Antibody Fv design against a Marinimicrobia transcriptional repressor

The target was a transcriptional repressor from a Marinimicrobia bacterium: MRYSHQREAIKKIVQNTNCHPTADWIYNQTKKIIPNISLGTIYRNLKRLEEEGEMNTIYDGNIARYDWNTESHDHLKCKECGDLVDVHLVQEEFTSKVKRKFKFDVDNVEMTVIGTCSKHA

The starting Fv, with heavy (HC) and light (LC) chains each numbered sequentially: VH: QVQLVQSGAEVKKPGASVKVSCKAFGYTFTDYFIHWVRQAPGQGLEWVGWIWIDLGYINYAQKFQGRVTMTRDTSISTAYMELSRLRSDDTAVYYCARAPLKNLNLALLDYWGQGTMVTVSS VL: DIQMTQSPSSVSASVGDRVTIACRASQSISNELNWYQQRPGKAPQLLIYAASTLHSGVPSRFSGSGSGTDFTLTINSLQPEDFATYYCQQSYGTPTTFGGGTKLEIK

The two are predicted to dock like this:
Amino acid sequence: MRYSHQREAIKKIVQNTNCHPTADWIYNQTKKIIPNISLGTIYRNLKRLEEEGEMNTIYDGNIARYDWNTESHDHLKCKECGDLVDVHLVQEEFTSKVKRKFKFDVDNVEMTVIGTCSKHA
Amino acid sequence: QVQLVQSGAEVKKPGASVKVSCKAFGYTFTDYFIHWVRQAPGQGLEWVGWIWIDLGYINYAQKFQGRVTMTRDTSISTAYMELSRLRSDDTAVYYCARAPLKNLNLALLDYWGQGTMVTVSS
Amino acid sequence: DIQMTQSPSSVSASVGDRVTIACRASQSISNELNWYQQRPGKAPQLLIYAASTLHSGVPSRFSGSGSGTDFTLTINSLQPEDFATYYCQQSYGTPTTFGGGTKLEIK
């Protein structure tokens, strides 16, 4: 894919947050640096980053969130604020049990644990 | 140890230009923004602008738009601020300061240079 | 632009005193408020960021509080090295802006 200065800026902005942002959040932060950027440009660049394997899209209901950490992992979701926290919960015993009991080769596990974070408990 | 070392004091006439340098030590220069902040004698702090060292994006205070240019040379870890068409009210100490991209703290000025006195007089 | 108003503009106090400096923003800035100390003839130094988080190496006698529009810096048990000018700064909006400063002088 051709280098895009704006896409590199968007990528670095997402990489330097500790949340799984929405496109609207990314847009608002990017405008602080690139004031005339459009929301459409944000969507196009996020789509390009996903297509290149540099970013994943996570669906929280109908709302897309973006995850720059492309390694396999699980999430904790706070039902009060909607924050997603990266965790590693799935263990080899789980996937082995699925393979053994259901004759099913596991390619991937995506687990989201829904609860209340410490800020809202 | 993080350090920002600025060029020496300058005396200029009205209408001239000045270019102040800010050399960074002890950290990864491209991970940060460099801000420029000035302080007229006996006055408070006035923001001039910033440069994103890595990608070269700039933002200037409206008051300085058209008179200030911020650049950097990453090969020598040095940021520059050039102010043109100097007036007597540009007399001030000019500071560089860094701000992290981490956690989007774009204006958190955690380390400052020692300052460069620029005197504009007839 | 977001206006930052500091009060008082100066204060006289004695070693051992408790001093409080106020900073008010013209609109909500959440907790994106930083405090700097400037000793005479020196560059400013970061004291507090995110309204209440002490920068590394800052003594615990310094504290910050507030959110939204109203913020305070408190210095407990003043020391001789604390006589300086203090500035607040909002980092919420563009451009970033500073308060007018509070000069803390020895009585």

All structures and binding outcomes described here were computed, and none was measured in an experiment.

1. The first variant was HC N105E + HC L109I, and predicted binding worsened. Neither of these CDR-H3 residues had kept a steady contact with the target, and the variant could not be placed on it reliably, so the contacts did not explain the loss. An indirect effect on the shape of the loop was one possibility. The starting design remained the reference, meaning the best design so far.

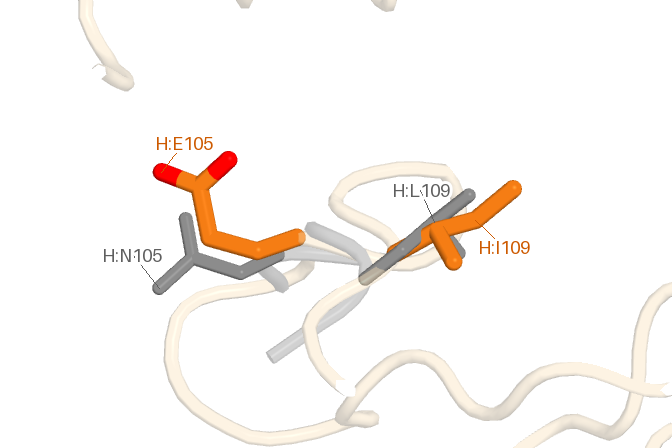
HC N105E + HC L109I, with no target residue near enough to draw; close-ups show old side chains in gray, new ones in orange and target residues in blue. Dashes in these pictures mark polar contacts in a single prediction; only those that persist from model to model count as bonds in the text.

2. The bottom line on HC Y57L was poorer predicted binding. In CDR-H2, the tyrosine had lain across target H5, A9, I33 and I34, linking separate stretches of the target chain. With leucine, no dependable model of the complex emerged. Leucine is hydrophobic but shorter and not flat, and it probably could not span the same surface.

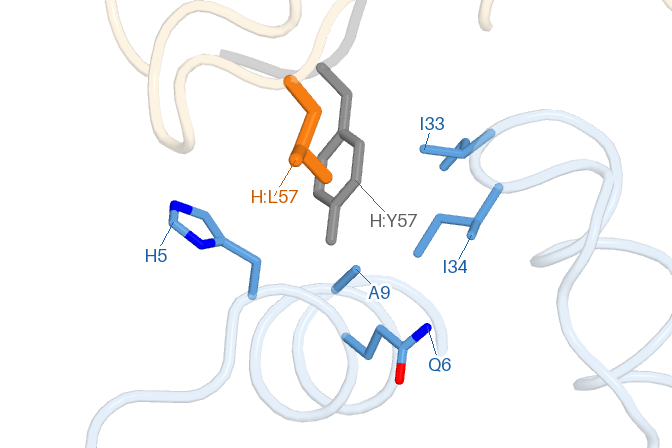
HC Y57L with target H5, Q6, A9, I33 and I34.

3. For HC D54E, predicted affinity was compromised. This CDR-H2 aspartate had rested against target K12 and formed a salt bridge with it, whereas the glutamate variant had no well-defined binding position. Because the replacement kept the charge and added only a methylene group, the placement of the carboxylate seemed to matter.

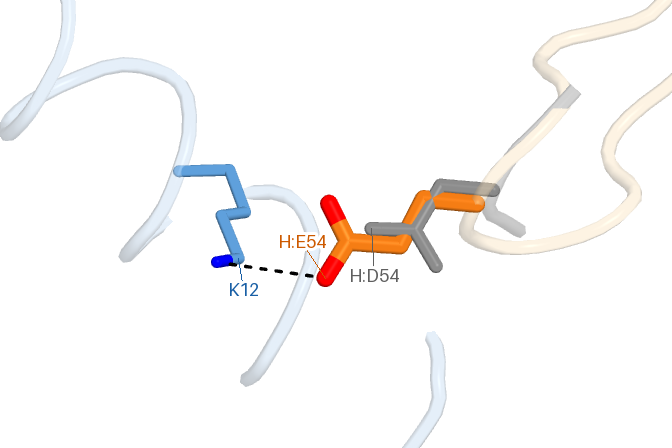
HC D54E beside target K12.

4. As far as modelled binding went, HC L55H was detrimental. The CDR-H2 leucine had fitted along a target helix at H5, E8, A9 and K12, with its backbone hydrogen-bonded to H5. The variant's position on the target was uncertain. A rigid, polar ring may have been a poor match for the alanine and the hydrocarbon stems of the charged residues there.

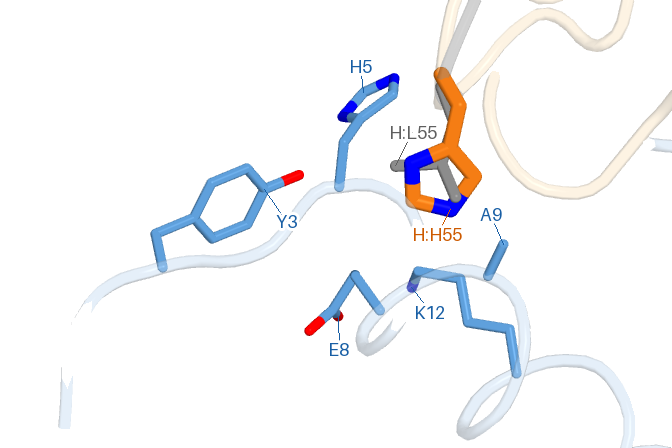
HC L55H, overlaid on the earlier design's pose, with target Y3, H5, E8, A9 and K12.

5. Next came HC K102I + HC L104M in CDR-H3, and predicted binding improved. HC position 102 only grazed target N16 with either side chain. HC M104 kept the leucine's contacts with target I13, W25 and Q29 and also reached I33, suggesting that a longer, flexible side chain filled this largely hydrophobic patch better. Nearby, HC N103 gained hydrogen bonds to target T17 and the backbone of N18, while HC L106 shifted from target I33 to K32. This variant alone could not apportion credit between the replacements. Both were carried into the new reference.

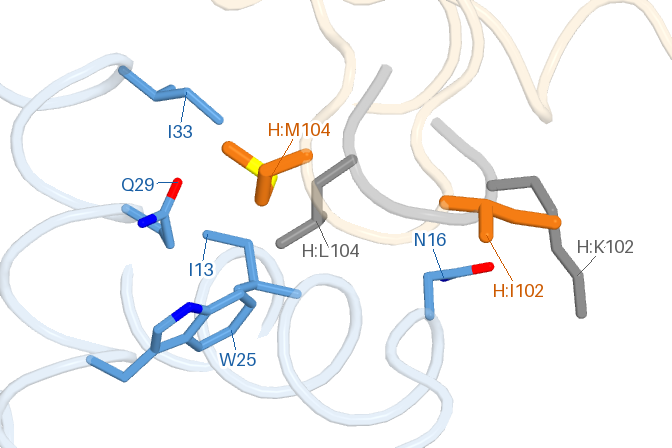
HC K102I + HC L104M with target I13, N16, W25, Q29 and I33.

6. The verdict on HC L106F was weaker computed binding. The CDR-H3 leucine had leaned on target K32, and phenylalanine engaged both K32 and I33. In CDR-H2, HC Y57 gained a hydrogen bond to the backbone of target Q6 but left A9, and HC L55 lost both its packing and its backbone hydrogen bond with target H5. The bulkier ring may have gained its local contact at the expense of the overall fit.

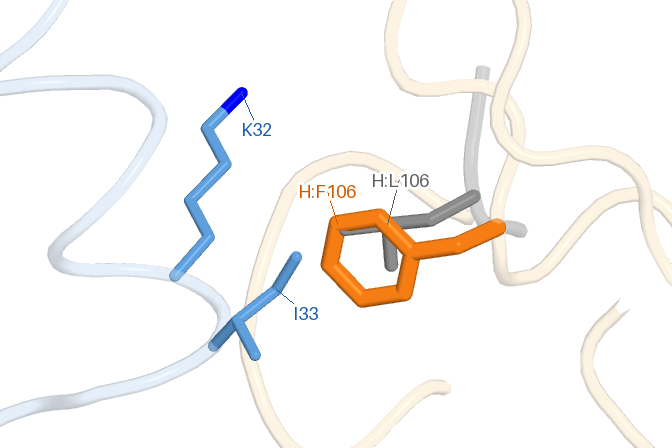
HC L106F beside target K32 and I33.

7. For HC I102K, predicted affinity was improved. Isoleucine had brushed target N16, and the restored lysine lightly touched both N16 and N18. A flexible, charged side chain plausibly suited these polar neighbours better. This variant became the reference. It differed from the start only by HC L104M, which isolated that replacement as favorable and indicated that the earlier gain had come despite the isoleucine.

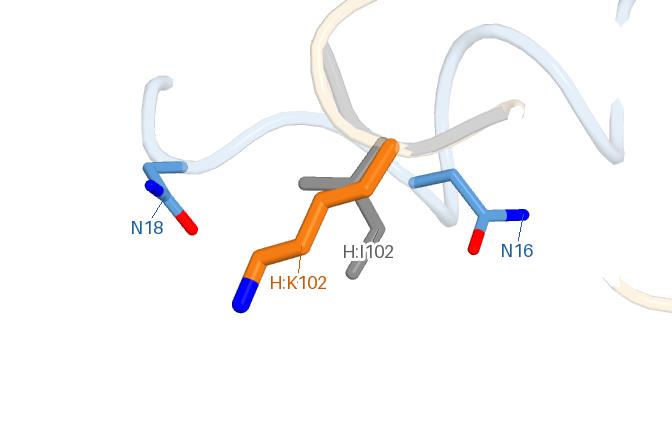
HC I102K beside target N16 and N18.

8. In terms of expected binding, HC L101S + HC L106D was severely detrimental. In CDR-H3, HC L101 had sat against target K12 and N16, and HC L106 against target K32. Although aspartate could in principle pair with that lysine, no reliable complex was obtained. Loss of nonpolar surface was a likely cause, but the effects of the two replacements could not be separated.

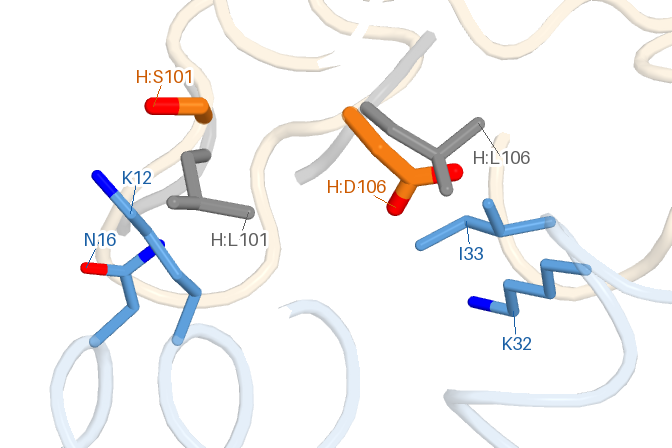
HC L101S + HC L106D with target K12, N16, K32 and I33.

9. HC L106F was then tried with HC K102 in place, and predicted binding worsened again. The ring once more added target I33 to the leucine's contact with K32, and HC M104 picked up contact with target W25. No contacts were lost this time, so they did not account for the result. The repeat suggested that an aromatic ring was too bulky for this position.

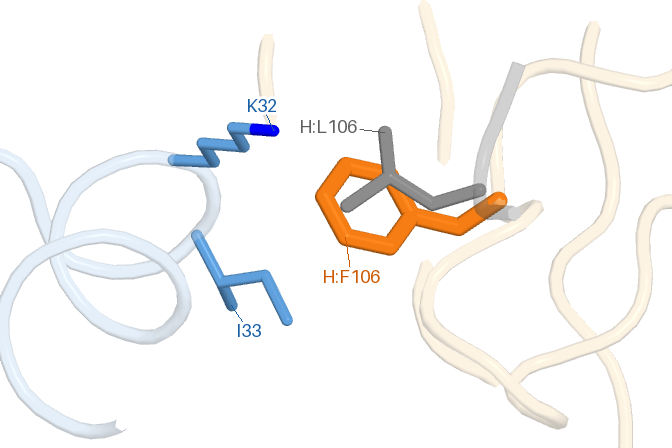
HC L106F with target K32 and I33.

10. The bottom line on HC N103S was much poorer predicted binding. The CDR-H3 asparagine had made a main-chain hydrogen bond with the backbone of target N16 and used its side chain to bond to the backbone of N18. Serine kept only the N16 bond, presumably being too short to reach N18. HC M104 also gained target W25 but lost I33, so the asparagine may have helped to position its neighbour.

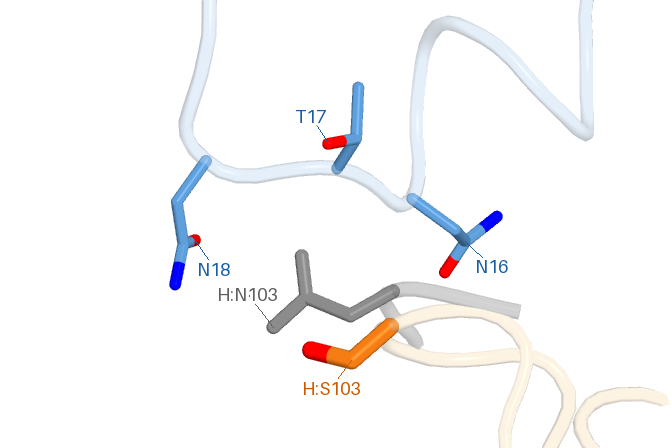
HC N103S with target N16, T17 and N18.

11. For HC Y57S + LC Y92D, computed affinity was badly compromised. In the reference, HC Y57 hydrogen-bonded to the backbone of target H5 and covered H5, A9, I33 and I34, while LC Y92 in CDR-L3 merely skimmed target K32. The variant could not be positioned with any certainty. Removing the extensively engaged HC tyrosine was the likelier cause, though the LC replacement was not tested alone.

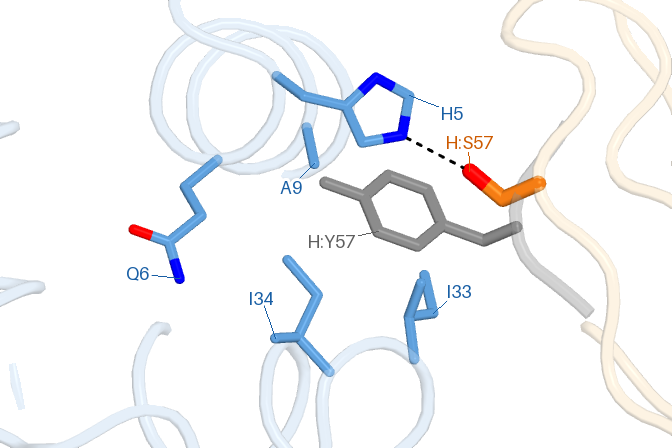
HC Y57S with target H5, Q6, A9, I33 and I34.

12. As far as modelled binding went, HC Y57M was strongly detrimental. Methionine retained target I33 and I34 but gave up the tyrosine's contacts with H5 and A9, including the hydrogen bond. HC L55 also lost its hold on target H5, and HC F33 in CDR-H1 left target I33. New contact between HC L106 and target I33, and a salt bridge between LC E32 and target K32, did not compensate. The tyrosine's ring and hydroxyl appeared to secure the part of the site around target H5.

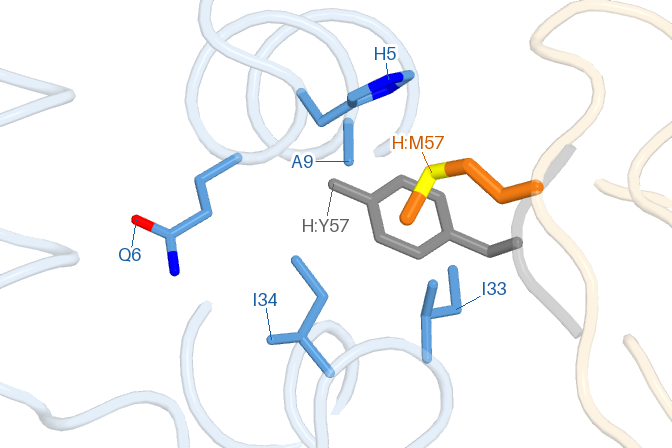
HC Y57M with target H5, Q6, A9, I33 and I34.

13. The next replacement was HC L55Y, and predicted binding fell sharply. The leucine's fit against target H5, E8, A9 and K12 gave way to an ill-defined complex. Together with the histidine variant, this suggested that the helix face left room for a compact aliphatic side chain but accommodated rings poorly.

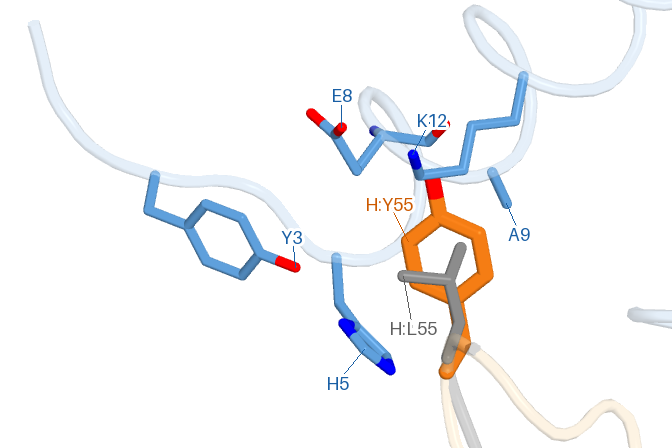
HC L55Y, overlaid on the earlier design's pose, with target Y3, H5, E8, A9 and K12.

14. The verdict on HC D54Q + LC T94K was weaker expected binding. The neutral glutamine still lay against target K12, but the salt bridge was gone. In CDR-L3, the replacement exchanged a faint contact with target K32 for faint ones with K31 and P35. HC L55 lost packing against target H5 and K12, HC M104 traded target I33 for W25, and HC L106 gained target I33. The missing salt bridge was a plausible cause, although adding a lysine near target lysines may also have contributed.

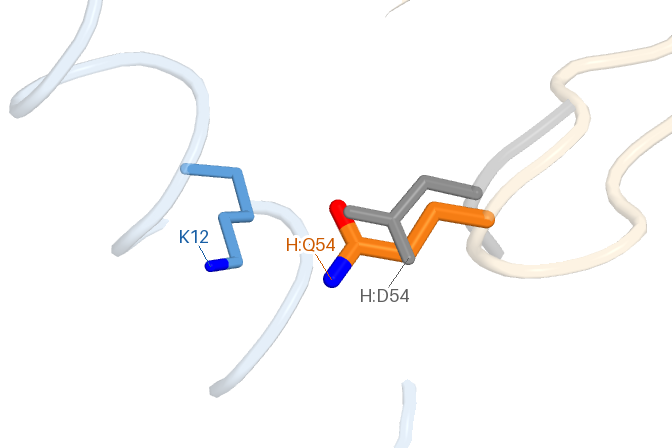
HC D54Q beside target K12.

15. For HC W50I + HC W52V, predicted affinity was heavily compromised. Both CDR-H2 tryptophans had pressed against target I33, and HC W52 also met target A9 and K12. No trustworthy bound arrangement was found for the variant. Small branched side chains probably could not fill the space left by the broad indole rings, though which loss mattered more remained unknown.

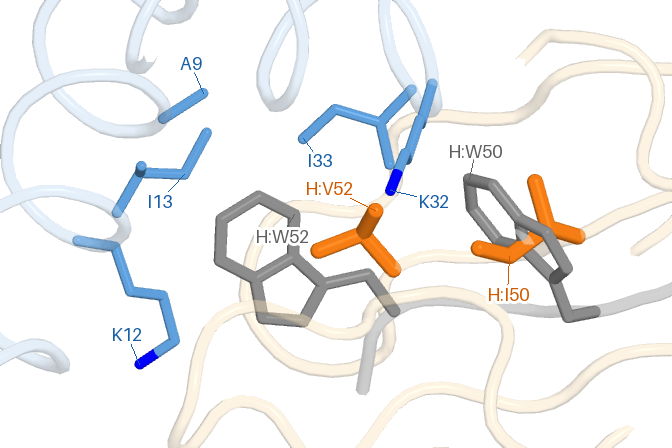
HC W50I + HC W52V with target A9, K12, I13, K32 and I33.

16. In terms of computed binding, HC L106I was beneficial. Leucine had rested firmly on target K32, whereas isoleucine made only glancing contact with K32 and I33, and HC M104 now extended its packing to target K32. The gain may therefore have been indirect, with the differently branched isoleucine letting the methionine settle more fully. This variant became the reference.

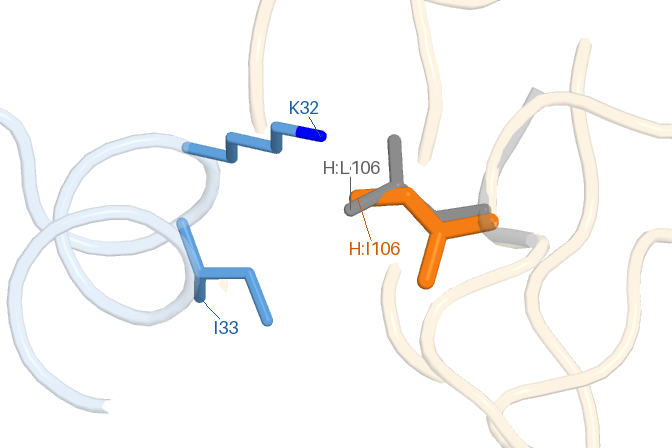
HC L106I beside target K32 and I33.

The best design overall was variant 16, carrying HC L104M + HC L106I. Its predicted binding was far better than that of the start, and its interface was modelled with moderate confidence. Its sequence was: VH: QVQLVQSGAEVKKPGASVKVSCKAFGYTFTDYFIHWVRQAPGQGLEWVGWIWIDLGYINYAQKFQGRVTMTRDTSISTAYMELSRLRSDDTAVYYCARAPLKNMNIALLDYWGQGTMVTVSS VL: DIQMTQSPSSVSASVGDRVTIACRASQSISNELNWYQQRPGKAPQLLIYAASTLHSGVPSRFSGSGSGTDFTLTINSLQPEDFATYYCQQSYGTPTTFGGGTKLEIK

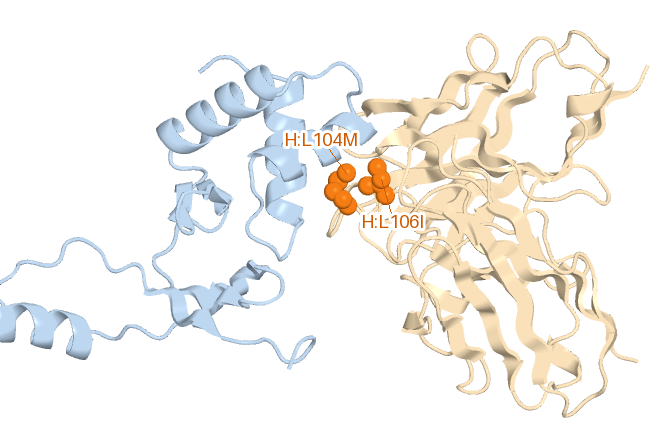
The whole final complex, with the target in pale blue, the binder in pale orange and the side chains of HC L104M + HC L106I as orange spheres.

The predictions favored an interface carried by the HC, with F33, W50, W52, Y57 and M104 gathered around target I33. In CDR-H2, they favored keeping the tryptophan pair, the short acidic HC D54 opposite target K12, the aliphatic HC L55 along the helix, and a tyrosine at HC 57 stretching from target H5 to I34. In CDR-H3, they preferred lysine at HC 102 and asparagine at HC 103, both hydrogen-bonded to target N18 in the final model. They also preferred a flexible methionine at HC 104 against target I13, W25, Q29, K32 and I33, with isoleucine at HC 106 and HC L101 retained against target K12 and N16. They argued against rings at HC 55 or 106, a longer acid at HC 54, a shorter side chain at HC 103 and nonaromatic residues at HC 57. On the less certain evidence of paired replacements, they also disfavored neutralizing HC D54, shrinking the tryptophans, making HC 101 and 106 polar, and combining HC N105E + HC L109I away from the contact surface.